# Residue replacements in an 85-residue minibinder against a glutaredoxin from Gammaproteobacteria

Target, glutaredoxin: MKVELFTLSWCPYCLRARALLDRYGVEYEDIPLDGDPDRRKAIQARSGRTTLPQLFVDGRHIGDCEEMLALDRSGRLHKILRPE

Starting binder: SLPEIPISATSDADDVMRQIRRFVRRGENFVLVVPRKGKEPLRYVRRPLSGGKINVQEEGVSEAFDVSLEDASLILRRELRRLAQ

Predicted structure:
């Protein structure tokens, strides 16, 4: 399972998203896009979003910080991060 | 012209945060300088705000974030760990 979080290093929403993933104990790659506008454009195209963070699991776009928190509150994020 | 705080893989997070808090107490703008392998360092302009917050803006980028000192400390520690890898 490949979990990727695209971030800006000093963004408070990215801090919250990192903390959420850390609580799940899942291995993930934190990919900061600071100083990399071409890569930021590529993530915008893949996600359809202009904001960060954006979570991808096995190449599928899951959502931003608010969507991750909503999935967590509903118990659905667990199923995404630990499919059996 | 703004004072700079350069960080590196060997920077002590408590010392860096003491420098940041000093600028915040004085209401003085500063730049945090974060190195990158094979690229120019990232430069973050930091502007003290009321309530113990700082406005953080990557130099040359219009987007900025208001960050509490508590969050700044957490992010700094993560960045220093990344630099040490």
């Amino acid at each position: 399972m490949k979990v990727e979080l695209f971030t800006l290093s000093w963004c408070p929403y990215c801090l919250r998203a990192r903390a959420l993933l850390d609580r799940y104990g899942v291995e993930y790659e934190d990919i900061p896009l600071d100083g990399d506008p071409d890569r930021r454009k590529a993530i915008q195209a893949r996600s359809g979003r202009t904001t960060l963070p954006q979570l991808f699991v096995d190449g599928r776009h899951i959502g931003d910080c608010e969507e991750m928190l909503a999935l967590d509150r509903s118990g659905r994020l667990h199923k995404i991060l630990r499919p059996e | 012209s703004l004072p700079e705080i350069p960080i590196s893989a060997t920077s002590d997070a408590d010392d860096v945060m003491r420098q940041i808090r000093r600028f915040v107490r004085r209401g003085e703008n500063f730049v945090l300088v974060v190195p990158r392998k094979g690229k120019e360092p990232l430069r973050y302009v930091r502007r003290p705000l009321s309530g113990g917050k700082i406005n953080v803006q990557e130099e040359g980028v219009s987007e900025a974030f208001d960050v509490s000192l508590e969050d700044a400390s957490l992010i700094l520690r993560r960045e220093l760990r990344r630099l040490a890898q």

None of the binders described here was made or tested in a laboratory; their structures were computed, and every effect on binding is a prediction.

## Ile75→Trp

The Ile75→Trp mutant of the starting binder was scored as strongly detrimental to predicted binding. Residue 75 lies in the binder's second helix, where Ile75 packed against target Trp10 and Leu15. Trp75 kept the contact with Trp10 and added Ser9, but lost Leu15. Nearby, binder Val67 and Ala72 gained packing on Trp10, while Leu32 lost its own. Hydrogen bonds from binder Arg78 to target Tyr28 and from binder Glu79 to target Ser9 also disappeared. The indole was probably too bulky for this position, costing more contacts than it brought. The starting binder remained the current lead.

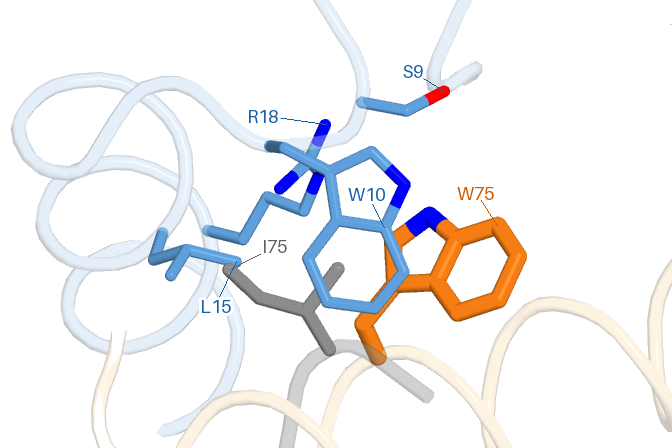
Close-up of Ile75→Trp with target residues Ser9, Trp10, Leu15 and Arg18; the old side chain is gray, the new one orange and the target's residues blue. Dashes in these pictures mark polar contacts in a single prediction; the description keeps to bonds found in a majority of the models.

## Ile75→Met

With Ile75→Met, the binder was predicted to bind the target more readily. Met75 retained the packing of Ile75 on target Trp10 and Leu15 and extended it to Pro12. Methionine is about as hydrophobic as isoleucine but longer and unbranched, which may have let it cover more of this apolar surface without the bulk of an indole. This mutant became the current lead, and Met75 was carried forward.

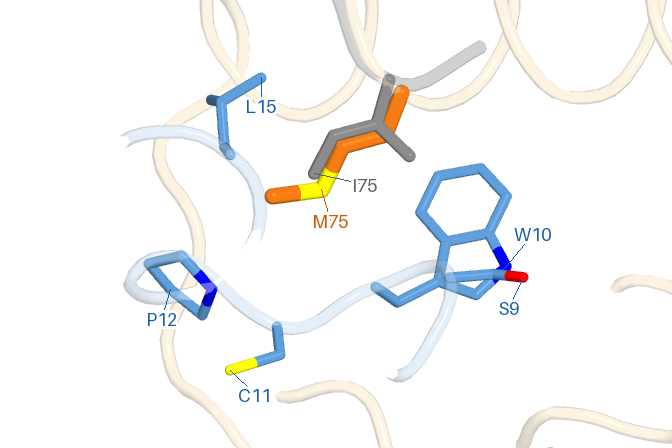
Close-up of Ile75→Met with target residues Ser9, Trp10, Cys11, Pro12 and Leu15.

## Leu42→Ala

Predicted binding with Leu42→Ala worsened markedly. Leu42, in the binder's third strand, had packed against target Asp34; Ala42 made no lasting contact with the target. Binder Arg36 gained a hydrogen bond to the backbone of target Asp34 and packing on Gly35, and binder Lys39 formed a salt bridge with target Asp36. In the helix, however, binder Leu74 lost its contact with target Leu15, and Met75 lost Pro12. The small alanine side chain probably left a gap that the new polar contacts did not offset. Leu42 was retained in the lead.

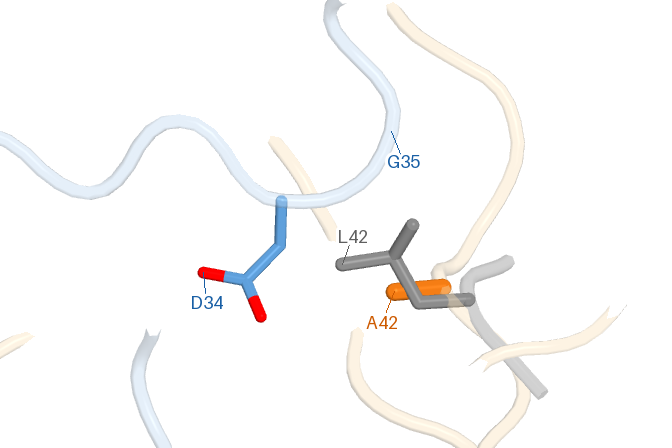
Close-up of Leu42→Ala with target residues Asp34 and Gly35.

## Arg46→Asn, Phe65→Val and Leu76→Lys

For this triple mutant, the predicted affinity showed a large decline from the current lead. Arg46 in strand 3 and Leu76 in helix 2 had both packed on target Trp10, while Phe65 in strand 5 had covered target Leu8, Cys11 and Pro12. The mutant gave no reliable bound arrangement, so its new contacts could not be read. Together the replacements shortened two side chains and placed a charge where a hydrophobic one had been, a plausible loss of apolar packing, but the harm could not be assigned to any one of them. The lead was unchanged.

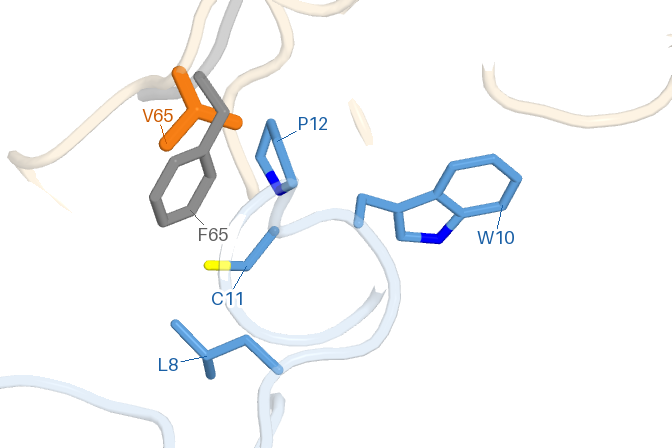
Close-up of Phe65→Val, laid onto the earlier design's pose, with target residues Leu8, Trp10, Cys11 and Pro12.

## Glu79→Gln

The Glu79→Gln mutant was scored as inconsequential for predicted binding. Glu79, in helix 2 of the binder, had formed a hydrogen bond with target Ser9. Gln79 instead formed one with target Trp10 and also packed on that residue. Glutamine has nearly the same size as glutamate and remains polar, so one hydrogen bond may simply have replaced another; the negative charge did not appear to matter here. Glu79 stayed in the lead.

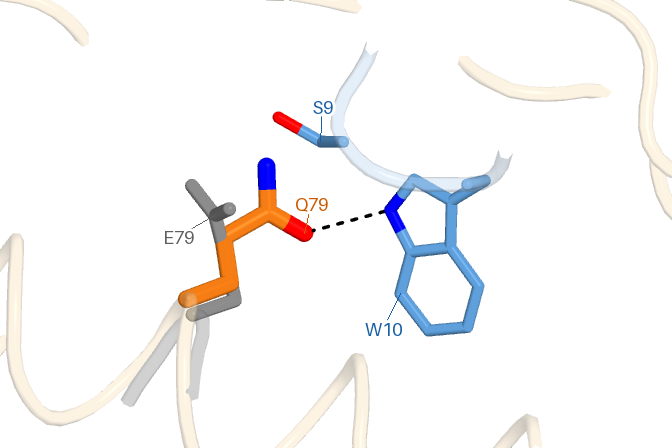
Close-up of Glu79→Gln with target residues Ser9 and Trp10.

## Pro6→Asn

With Pro6→Asn, the binder was predicted to bind the target as before. Residue 6 sits in the binder's first strand, and neither proline nor asparagine made a lasting contact with the target. A position this far from the interface would be expected to have little direct influence on binding. The lead kept Pro6.

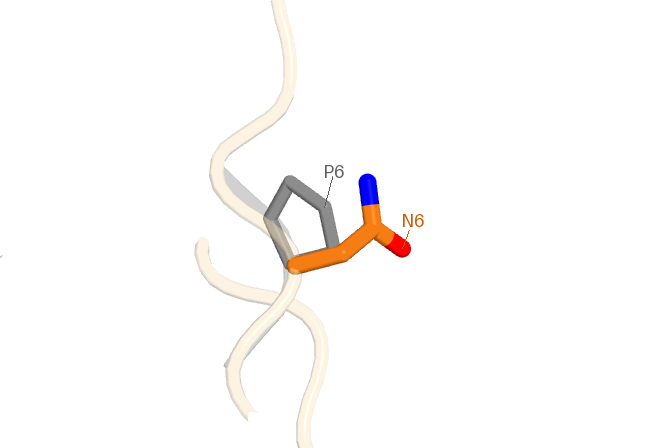
Close-up of Pro6→Asn, with no target residue close enough to be drawn.

## Thr10→Gly

Predicted binding with Thr10→Gly held steady. Binder residue 10 is in a loop, and it lacked a lasting target contact both as threonine and as glycine. The replacement removed a side chain that had not been part of the interface, which probably accounts for the absence of an effect. Thr10 remained in the lead.

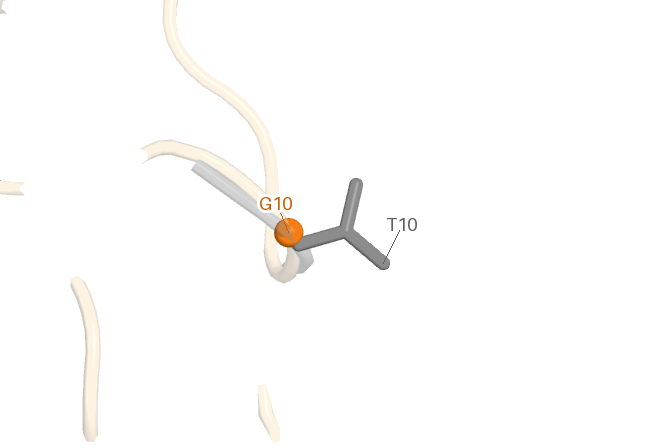
Close-up of Thr10→Gly, with no target residue close enough to be drawn.

## Glu79→Gly

For Glu79→Gly, the predicted affinity declined from the current lead. The hydrogen bond between binder Glu79 and target Ser9 was lost, and Gly79 made no lasting contact in its place. Glycine has no side chain with which to reach the target, whereas glutamine at the same position had kept a polar contact. Glycine also tends to loosen helices, which may have added to the cost. The lead retained Glu79.

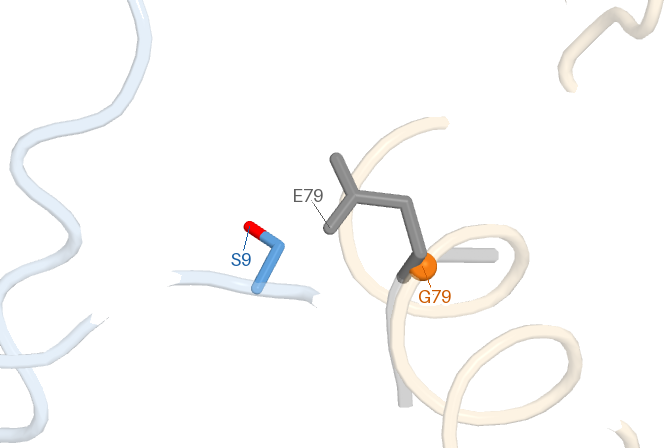
Close-up of Glu79→Gly with target residue Ser9.

## Leu42→His, Val67→Trp and Asp71→Val

This triple mutant was scored as strongly detrimental to predicted binding. In the lead, binder Leu42 packed on target Asp34, Val67 in strand 5 on target Pro12, and Asp71 in helix 2 on target Leu15. No dependable bound arrangement emerged for the mutant, so the fate of these contacts was unknown. Leu42→Ala had already been costly alone, which makes position 42 a possible contributor, but the set did not separate the three effects. None was carried forward.

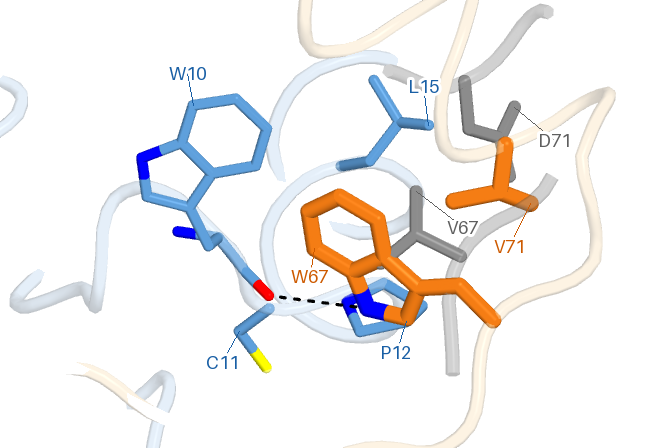
Close-up of Val67→Trp and Asp71→Val with target residues Trp10, Cys11, Pro12 and Leu15.

## Glu63→Asn, Asp71→Phe and Arg78→Gln

With these three replacements, the binder was predicted to bind the target far less readily. Glu63, in a binder loop, had formed a salt bridge with target Arg40; Asn63 kept only a hydrogen bond to Arg40, while adding one to the backbone of target Thr50 and packing on Leu8. Phe71 packed on target Trp10, Pro12 and Leu15, where Asp71 had touched only Leu15. Arg78 had formed a salt bridge with target Asp30, but Gln78 made no lasting contact.

Binder Phe65 gained packing on target Tyr13, whereas Leu74 lost Leu15 and Met75 lost both Pro12 and Leu15. The loss of two salt bridges may have contributed, though the individual effects remained unresolved. The lead was unchanged.

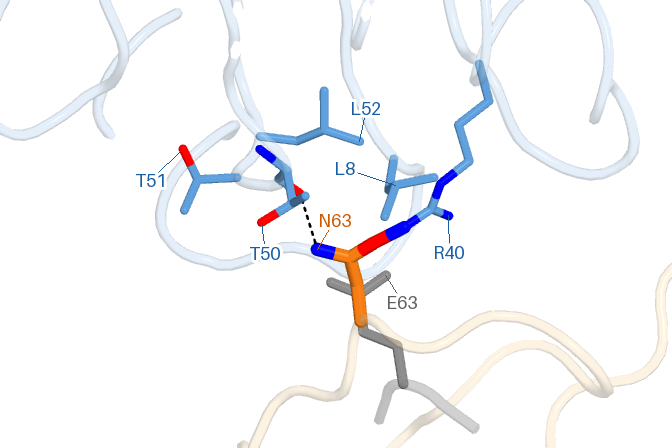
Close-up of Glu63→Asn with target residues Leu8, Arg40, Thr50, Thr51 and Leu52.

## Asn29→Asp, Arg46→Met and Glu79→Gln

Predicted binding improved with this triple mutant. Binder residue 29, in a loop, had no lasting target contact before or after replacement. Met46 preserved the packing of Arg46 on target Trp10, and Gln79 exchanged the hydrogen bond with target Ser9 for one with Trp10. Elsewhere, binder Ala72 began to pack on Trp10, and binder Arg82 formed a hydrogen bond to the backbone of target Asp30.

Glu79→Gln had made no difference alone in the same lead, so it did not account for the gain by itself. An uncharged, flexible methionine beside an aromatic residue is a plausible contributor, but it was not isolated from the other two. All three replacements were carried forward with Met75 as the new current lead.

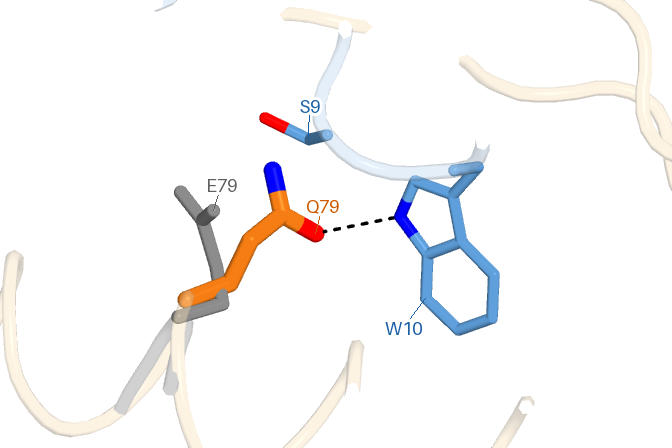
Close-up of Glu79→Gln with target residues Ser9 and Trp10.

## Gln79→Trp

For Gln79→Trp, the predicted affinity declined from the current lead. Gln79 had formed a hydrogen bond with target Trp10; Trp79 made only a marginal contact with target Ser9. Binder Phe65 gained packing on Trp10, but Ala72 and Leu76 lost theirs, and Glu58 no longer packed on target Asp34. The large aromatic side chain probably fitted poorly where a slimmer polar one had been accommodated. Gln79 stayed in the lead.

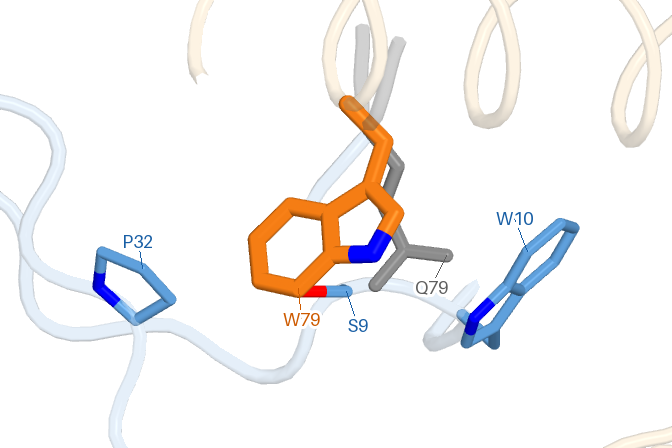
Close-up of Gln79→Trp with target residues Ser9, Trp10 and Pro32.

## Met46→Gln, Phe65→Ala and Ala72→Ser

This triple mutant was scored as detrimental to predicted binding. Met46 had packed on target Trp10, but Gln46 made only slight contact with it. Phe65 had packed on target Leu8, Cys11 and Pro12; Ala65 retained no more than a weak touch on Trp10 and Pro12. Ser72 still packed on Trp10, as Ala72 had. The loss of hydrophobic surface at positions 46 and 65 is a likely reason, although their shares could not be separated. The lead was unchanged.

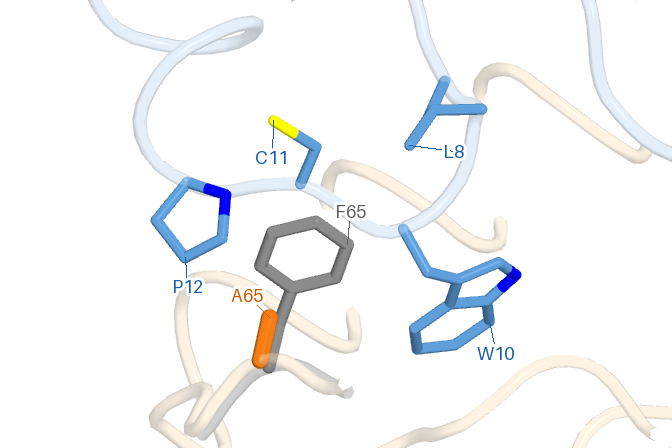
Close-up of Phe65→Ala with target residues Leu8, Trp10, Cys11 and Pro12.

## Leu32→Glu

With Leu32→Glu, the binder was predicted to bind the target as before. Leu32, in the binder's second strand, packed on target Trp10; Glu32 also packed there and added a hydrogen bond. Phe65 gained a contact with Trp10, while Leu76 lost its packing on that residue, Gln79 its hydrogen bond to it, and Val67 its packing on target Pro12. These gains and losses may have roughly balanced. Leu32 was retained in the lead.

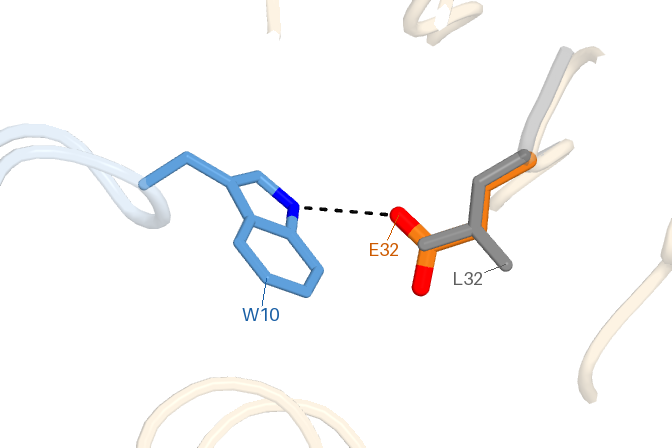
Close-up of Leu32→Glu with target residue Trp10.

## Phe65→Leu, Met75→Ser and Leu76→Tyr

Predicted binding with this triple mutant worsened markedly. Phe65 had packed on target Leu8, Cys11 and Pro12; Met75 on Trp10, Cys11, Pro12 and Leu15; and Leu76 on Trp10. The mutant produced no trustworthy bound arrangement, leaving its contacts undefined. Replacing Met75 with small, polar serine would be expected to remove much apolar packing, but the other two replacements could also have contributed. The lead kept all three original residues.

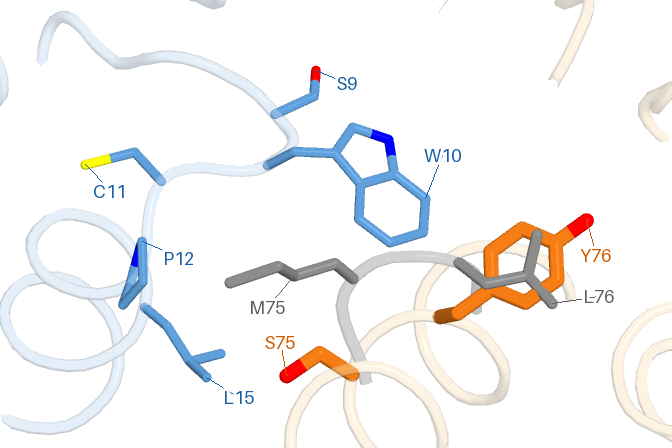
Close-up of Met75→Ser and Leu76→Tyr, laid onto the earlier design's pose, with target residues Ser9, Trp10, Cys11, Pro12 and Leu15.

## Val56→Thr

For Val56→Thr, the predicted affinity showed no departure from the current lead. Residue 56, in the binder's fourth strand, packed on target Trp10 as either valine or threonine. The two side chains are similar in size and shape, so the added hydroxyl group was probably tolerated without loss of packing. Val56 remained in the lead.

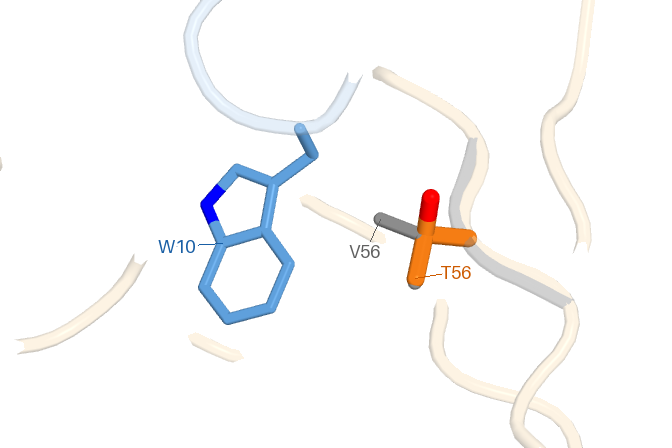
Close-up of Val56→Thr with target residue Trp10.

## Glu63→Asn, Leu74→Lys and Gln79→Phe

This triple mutant was scored as strongly detrimental to predicted binding. The salt bridge from binder Glu63 to target Arg40 gave way to a hydrogen bond from Asn63. Lys74 still packed on target Leu15, as Leu74 had, while Phe79 packed on target Ser9 instead of forming the hydrogen bond of Gln79 with Trp10. Phe65 gained packing on Trp10, and Ala72 lost it. The weaker charge pairing at Arg40 may have contributed, but no single replacement could be held responsible. The lead was unchanged.

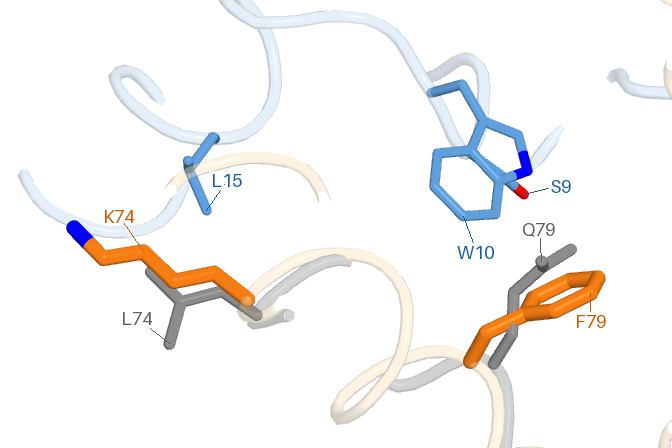
Close-up of Gln79→Phe and Leu74→Lys with target residues Ser9, Trp10 and Leu15.

## Tyr44→Arg, Val56→Met and Glu63→Arg

With these replacements, the binder was predicted to bind the target far less readily. Tyr44, in strand 3, had packed on target Trp10 and formed a hydrogen bond with Asp34; Arg44 kept the packing and made a salt bridge with Asp34. Met56 packed on Trp10, as Val56 had. Arg63, however, lost the salt bridge with target Arg40 and made only a faint contact with Tyr13. Binder Glu58 lost both its packing on Asp34 and its hydrogen bond to the backbone of Gly35, and Ala72 lost Trp10.

Placing a positive charge at position 63, near target Arg40, was probably unfavorable, though its effect was not isolated. The lead was unchanged.

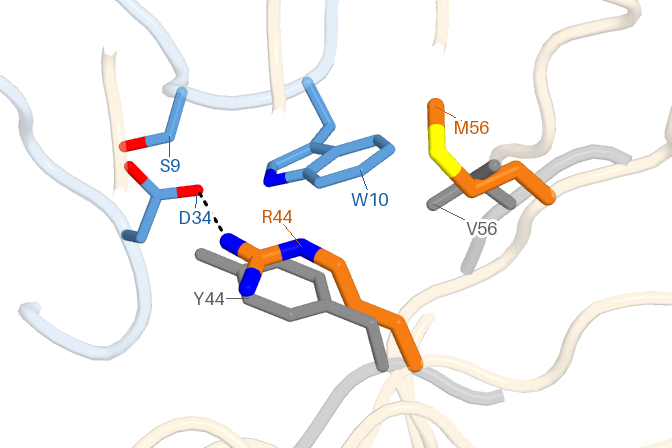
Close-up of Tyr44→Arg and Val56→Met with target residues Ser9, Trp10 and Asp34.

## Arg18→Ala, Val67→Gly and Met75→Val

Predicted binding worsened with this triple mutant. The binder's own Arg18, in helix 1, made no lasting target contact before or after replacement. Gly67 lost the packing of Val67 on target Pro12. Val75 kept Trp10 and Leu15 and gained Ser9, but gave up the contacts of Met75 with Cys11 and Pro12. Binder Leu74 lost Leu15, Leu76 lost Trp10, and Gln79 lost its hydrogen bond with Trp10; Phe65 gained Trp10, and Lys39 formed a salt bridge with target Asp36. Reduced hydrophobic reach at positions 67 and 75 was a likely factor, but their contributions remained combined.

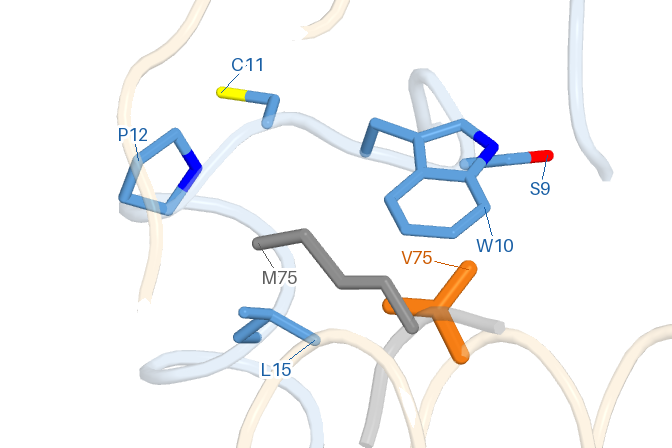
Close-up of Met75→Val with target residues Ser9, Trp10, Cys11, Pro12 and Leu15.

## Final design

The best design overall was the mutant carrying Asn29→Asp, Arg46→Met, Ile75→Met and Glu79→Gln, with predicted binding far better than that of the starting binder.

Final binder: SLPEIPISATSDADDVMRQIRRFVRRGEDFVLVVPRKGKEPLRYVMRPLSGGKINVQEEGVSEAFDVSLEDASLMLRRQLRRLAQ

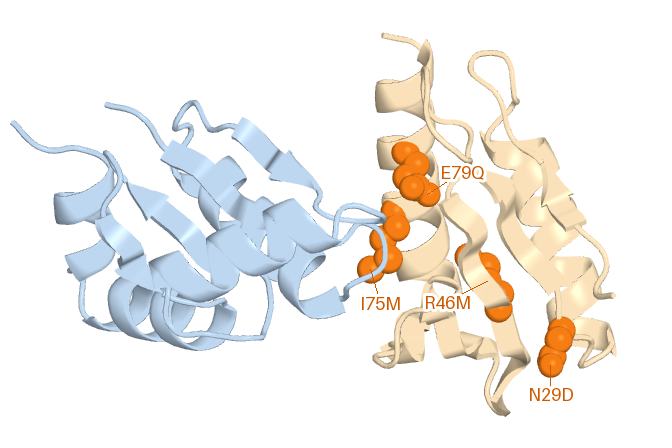
The whole final complex, with the target in pale blue, the binder in pale orange and the side chains that differ from the start as orange spheres.

## What this target wants from a binder

The predictions favored a hydrophobic surface around target Trp10, Pro12 and Leu15, framed by polar and charged contacts. Binder position 75 was central: methionine surpassed isoleucine, while tryptophan was much worse. Valine and serine there appeared only in losing combinations. Leucine at position 42 was also favored, since alanine alone was costly. Phe65 covered Leu8, Cys11 and Pro12, and every set that replaced it lost ground, though its own share was never isolated.

Position 79 favored a slender polar side chain: glutamate and glutamine were equivalent when compared directly, whereas glycine and tryptophan were worse. Methionine at position 46 belonged to a successful combination, but its separate benefit remained unproven. Positions 32 and 56 were more forgiving, accepting glutamate and threonine respectively while still packing on Trp10.

At the edges, the predictions favored keeping Glu63 opposite target Arg40 and Arg78 opposite target Asp30, with some doubt because both were replaced only within groups. The features to avoid were bulky aromatics at positions 75 and 79, lost side-chain volume at position 42 and, more tentatively, a positive charge at position 63. Positions 6 and 10, away from the interface, offered little leverage over binding.